# A nanobody against a TerB family protein

The starting design is a nanobody (VHH) modelled against a mostly helical surface of a TerB family tellurite resistance protein from Winogradskyella. All structures and binding effects here are inferred by computation, not measured.

Target sequence: MSEELLTRLGCLFYAIAKADNNLSFHEYFKLTEILEKHWQHIGETNIAYIKSKFNTLQENNAAAAACFNAFLEFLHQYPNLFDDEFKTLILKTANEIAYAYAKINKSELNFMARLSLEFKK

Starting nanobody: QVQLVESGGGLVQAGGSLRLSCAASGFIYAVSIDWWYRQAPGKEREWVAAILDANGFTWYADSVKGRFTISRDNAKNTVYLQMNSLKPEDTAVYYCNVTDLDDDGETSDYWGQGTQVTVSA

Numbering runs sequentially along each chain, without an antibody scheme. The nanobody's CDR1 residues Val31, Ile33 and Trp35 lie along the target helix bearing Lys106, Leu109, Ala113 and Leu117. In CDR2, Leu52 meets target Met112 and Ala113, while Phe57 and Trp59 reach across to target Leu91, Asn95 and Tyr99. CDR3 surrounds target Lys106 with polar groups and rests Leu101 farther along the helix.

Each trial mutates the current lead, the best design so far.

## Trial 1: Aspartate in place of Glu106

The ranking is essentially unchanged, and the starting design remains the lead. Neither acid makes a lasting target contact from this CDR3 position, so side-chain length probably matters little.

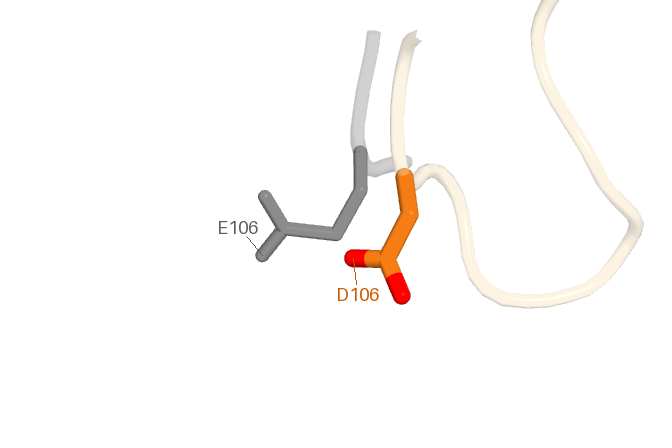
Aspartate in place of Glu106, with the old side chain gray and the new orange; target residues, blue in close-ups, are too distant to appear. Only one of the repeated predictions is pictured each time, with dashes for its possible hydrogen bonds; only those that persist from model to model count as bonds in the text.

## Trial 2: Isoleucine in place of Phe57, serine in place of Leu101

Predicted affinity decreases sharply, and the variant cannot be placed reliably. In the lead, Phe57 covers target Leu91, Asn95 and Met112, and Leu101 lies against target Ala113 and Arg114. Both mutations remove nonpolar surface, so either could be responsible.

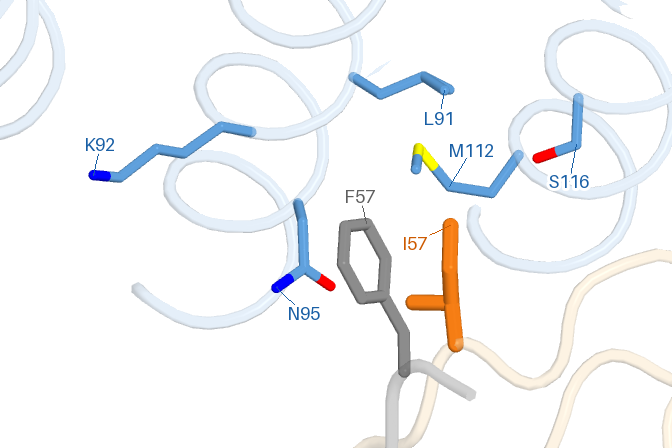
Isoleucine in place of Phe57, near target Leu91, Asn95 and Met112.

## Trial 3: Glutamate in place of Gly105, proline in place of Thr107

This pair ranks far worse and yields no dependable complex. Gly105 only grazes target Arg114 and Leu117, as Thr107 does target Asn110. Losing a flexible glycine while adding a rigid proline may distort CDR3.

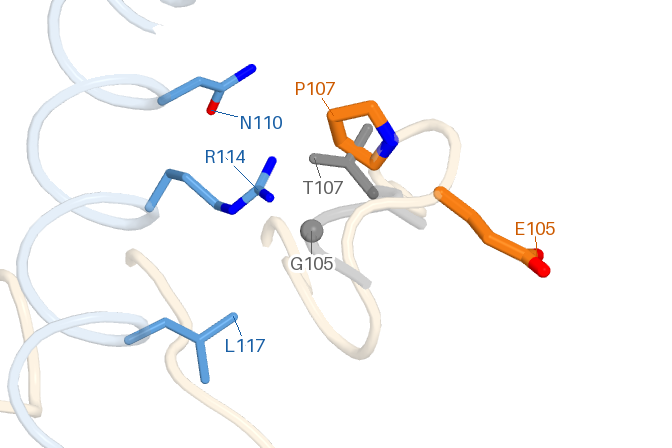
Glutamate in place of Gly105 and proline in place of Thr107, overlaid on the lead's pose near target Asn110, Arg114 and Leu117.

## Trial 4: Valine in place of Thr99, leucine in place of Asp100

Predicted affinity increases, and both CDR3 mutations enter the lead. Thr99's hydrogen bond to target Lys106 gives way to valine packing, which may suit the lysine's hydrocarbon stem while binder Asn97 and Asp109 satisfy its charged tip. Binder Trp35 also gains contact with target Asn105. Position 100 has no persistent contact before or after, but could affect loop shape, so neither mutation earns sole credit.

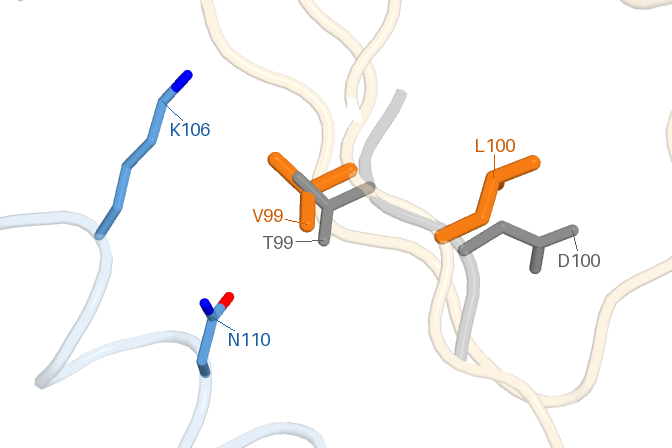
Valine in place of Thr99 and leucine in place of Asp100, near target Lys106 and Asn110.

## Trial 5: Leucine in place of Val31, tyrosine in place of Asp109

The result is a large predicted loss, with the binding geometry uncertain. Tyrosine cannot reproduce Asp109's salt bridge to target Lys106, and leucine may be too long where Val31 meets target Ala113 and Leu117.

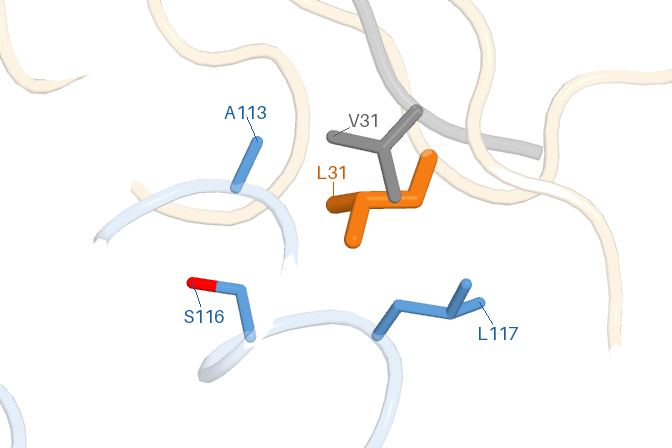
Leucine in place of Val31, near target Ala113, Ser116 and Leu117.

## Trial 6: Tyrosine in place of Leu52, histidine in place of Thr107

This variant is expected to be a much weaker binder and has no reliable placement. Leu52 fits against target Met112 and Ala113, a nonpolar patch that may not accommodate a large ring with a hydroxyl. Thr107 only brushes target Asn110, though its replacement could also contribute.

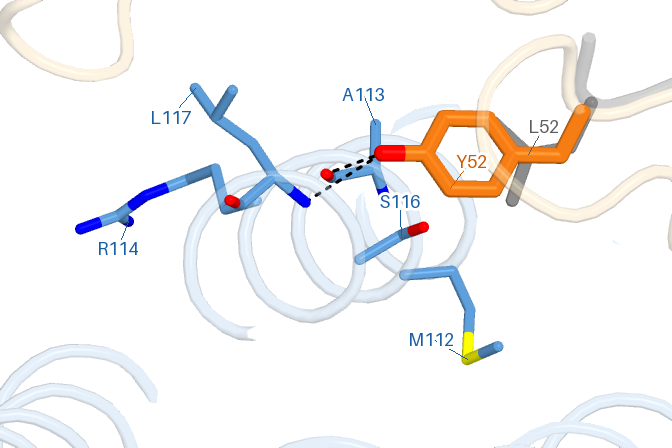
Tyrosine in place of Leu52, near target Met112, Ala113 and Ser116.

## Trial 7: Glutamine in place of Leu101, tryptophan in place of Asp104

Predicted affinity falls steeply, leaving no trustworthy structure. Glutamine brings a polar amide where Leu101 contacts target Ala113 and Arg114. Tryptophan's bulk may disturb the loop where Asp104 has a backbone hydrogen bond with target Arg114.

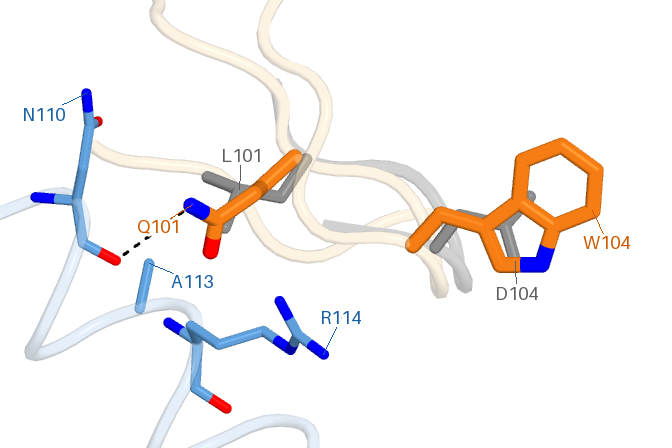
Glutamine in place of Leu101 and tryptophan in place of Asp104, near target Asn110, Ala113 and Arg114.

## Trial 8: Tryptophan in place of Asn55

The mutation ranks far worse. Asn55, in CDR2, hydrogen-bonds to target Ser116. Tryptophan also makes such a bond and adds packing against target Leu91 and Ser116, so the contacts do not explain the loss.

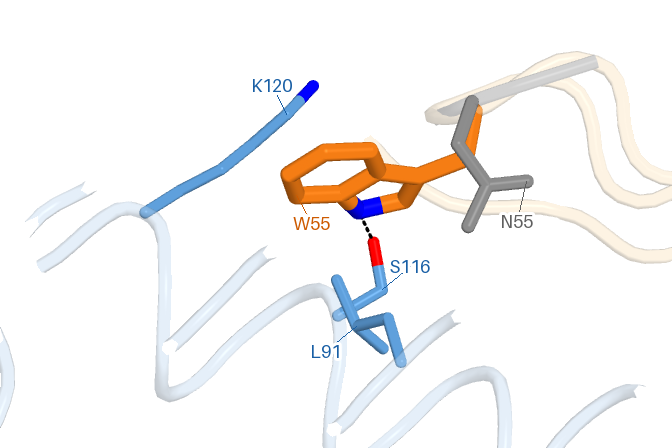
Tryptophan in place of Asn55, near target Leu91, Ser116 and Lys120.

## Trial 9: Serine in place of Asp104

Predicted affinity holds about level, and the lead keeps aspartate. The backbone hydrogen bond with target Arg114 fades to a glancing contact, suggesting that it contributes little.

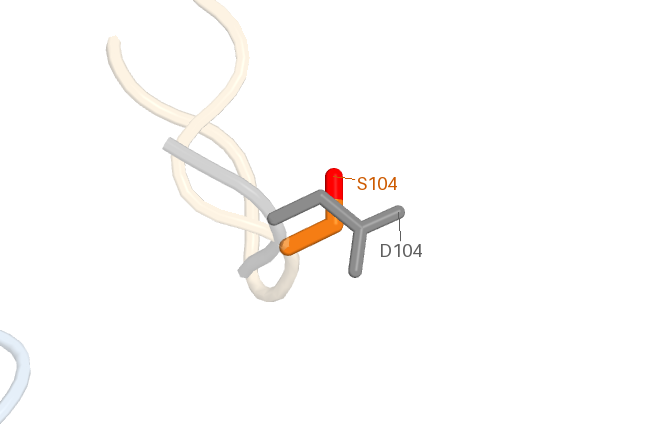
Serine in place of Asp104, with no target residue near enough to draw.

## Trial 10: Glutamate in place of Phe57

A large predicted loss follows, and no convincing complex emerges. This mutation isolates position 57: a carboxylate is probably a poor substitute for the ring covering target Leu91, Asn95 and Met112, since burying an unpaired charge is costly.

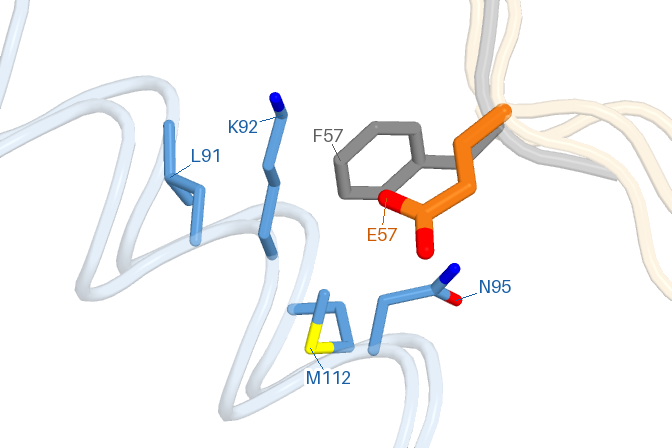
Glutamate in place of Phe57, overlaid on the lead's pose near target Leu91, Lys92, Asn95 and Met112.

## Trial 11: Histidine in place of Ile33, valine in place of Asn97

The variant ranks far worse, its orientation unresolved. Histidine puts a polar ring where Ile33 nestles against target Leu109, Asn110 and Ala113. Valine's side chain cannot replace Asn97's hydrogen bond to target Lys106. Either change may account for the loss.

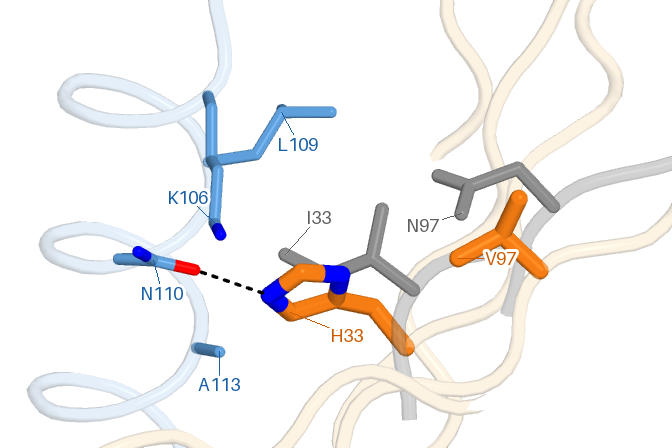
Histidine in place of Ile33 and valine in place of Asn97, near target Lys106, Leu109, Asn110 and Ala113.

## Trial 12: Methionine in place of Phe57, phenylalanine in place of Val99

Much weaker binding is expected, and the new contacts cannot be assigned. Both positions stay hydrophobic, which points to shape: methionine lacks the flat face that meets target Leu91 and Met112, while phenylalanine may crowd target Lys106.

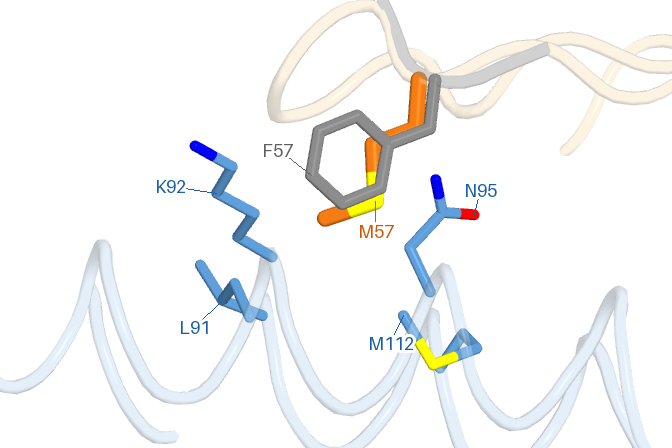
Methionine in place of Phe57, near target Leu91, Asn95 and Met112.

## Trial 13: Alanine in place of Val31, methionine in place of Leu101

The pair brings a predicted gain and becomes the current lead. Ala31 gives up valine's contacts with target Ala113 and Leu117. Met101 keeps leucine's contacts with target Ala113 and Arg114 and adds target Asn110 and Leu117. The flexible methionine may use room that alanine frees, though neither is tested alone.

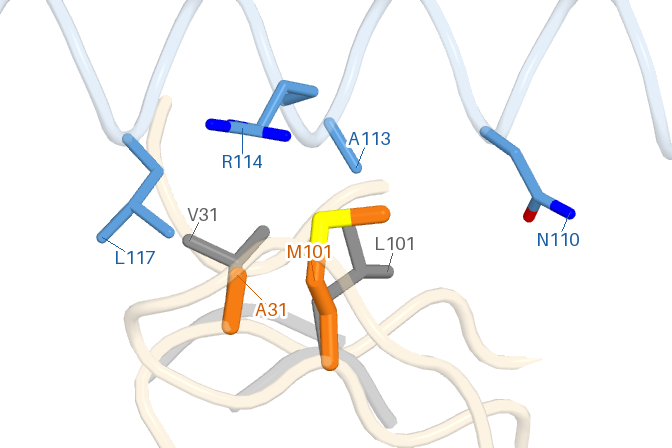
Methionine in place of Leu101 and alanine in place of Val31, near target Asn110, Ala113, Arg114 and Leu117.

## Trial 14: Phenylalanine in place of Ala50, asparagine in place of Thr107

Predicted affinity decreases greatly, with no well-defined complex. Ala50, in CDR2, lightly touches target Leu109, but that need not mean there is room for a ring. An effect from position 107, which skims target Asn110, cannot be excluded.

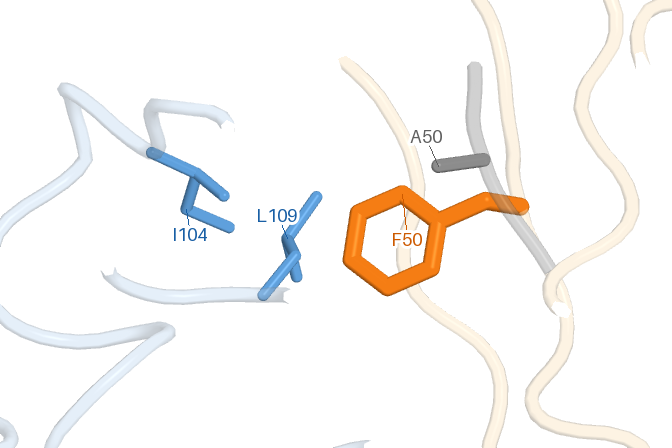
Phenylalanine in place of Ala50, near target Ile104 and Leu109.

## Trial 15: Leucine in place of Ala30, alanine in place of Thr58

This combination ranks far worse. In CDR1, Ala30 sits against target Leu117, whereas the larger leucine hardly engages it. In CDR2, position 58 keeps its backbone hydrogen bond with target Tyr99. So modest a contact change leaves the size of the loss unexplained.

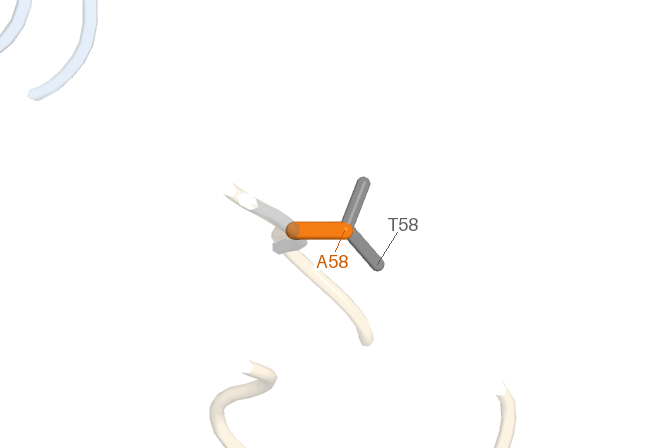
Alanine in place of Thr58, with no target residue near enough to draw.

## Trial 16: Leucine in place of Ala54

The variant is expected to be a stronger binder and takes the lead. Ala54, in CDR2, scarcely reaches target Ser116 and Lys120. Leucine lies against both and against target Leu117, probably filling open space with nonpolar surface.

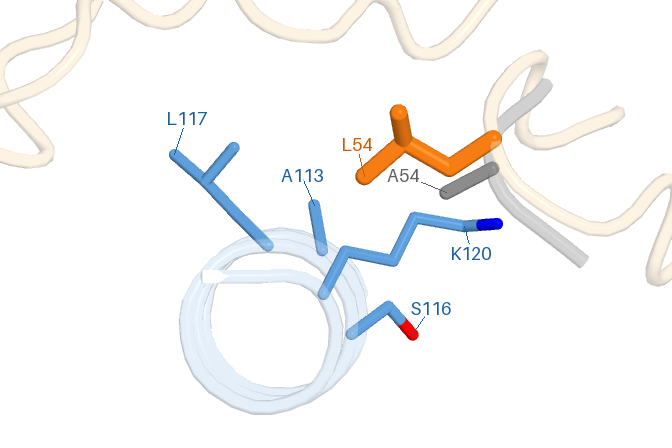
Leucine in place of Ala54, near target Ser116, Leu117 and Lys120.

## Trial 17: Aspartate in place of Leu100, isoleucine in place of Met101

The pair ranks worse, so the lead stands. Ile101 retains target Asn110 but loses target Ala113, Arg114 and Leu117, and binder Ile33 loses contact with target Asn110. The shorter, branched side chain probably lacks methionine's reach. Position 100 still has no lasting contact, though restoring its charge may matter indirectly.

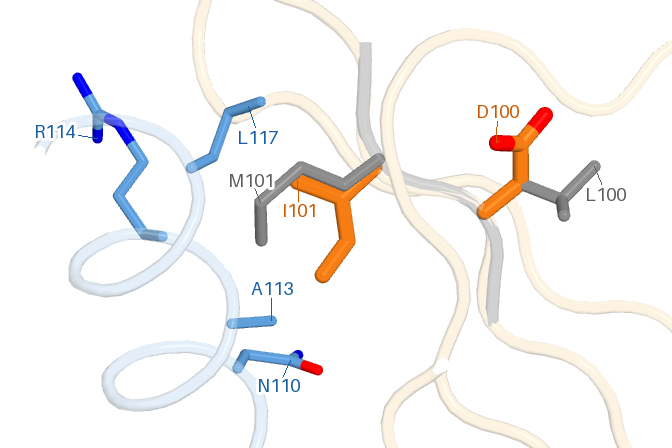
Isoleucine in place of Met101 and aspartate in place of Leu100, near target Asn110, Ala113, Arg114 and Leu117.

## The final design

The best design is the lead from trial 16, carrying Ala31, Leu54, Val99, Leu100 and Met101. It ranks far better than the start, and its interface is predicted with confidence.

Final nanobody: QVQLVESGGGLVQAGGSLRLSCAASGFIYAASIDWWYRQAPGKEREWVAAILDLNGFTWYADSVKGRFTISRDNAKNTVYLQMNSLKPEDTAVYYCNVVLMDDDGETSDYWGQGTQVTVSA

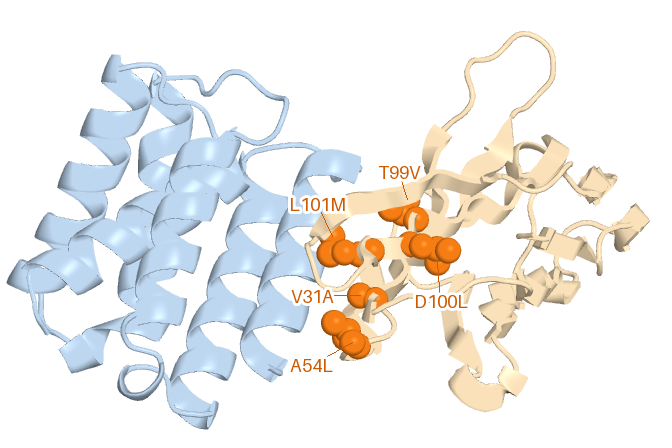
The final complex, with the target pale blue, the binder pale orange and the mutated side chains as orange spheres.

## What this target wants from a binder

The predictions favor close nonpolar coverage of the target helix from Leu109 to Lys120. The binder supplies aliphatic Ile33, Leu52 and Leu54, and a long, flexible Met101 paired with a small Ala31. Its aromatic Trp35, Trp47, Phe57 and Trp59 cover the adjoining surface, including target Leu91, Tyr99 and Ile104. Target Lys106 appears well served by packing from binder Val99, a hydrogen bond from Asn97 and a salt bridge from Asp109, while target Ser116 pairs with the binder's compact, polar Asn55.

The clearest things to avoid in the binder are glutamate at 57 and tryptophan at 55. With less certainty, because the mutations come in pairs, the predictions also disfavor other nonaromatic residues at 57, polar residues at 33 or 101, added bulk at 30, 31, 50, 52 or 99, stiffening CDR3, and removing the polar partners of target Lys106.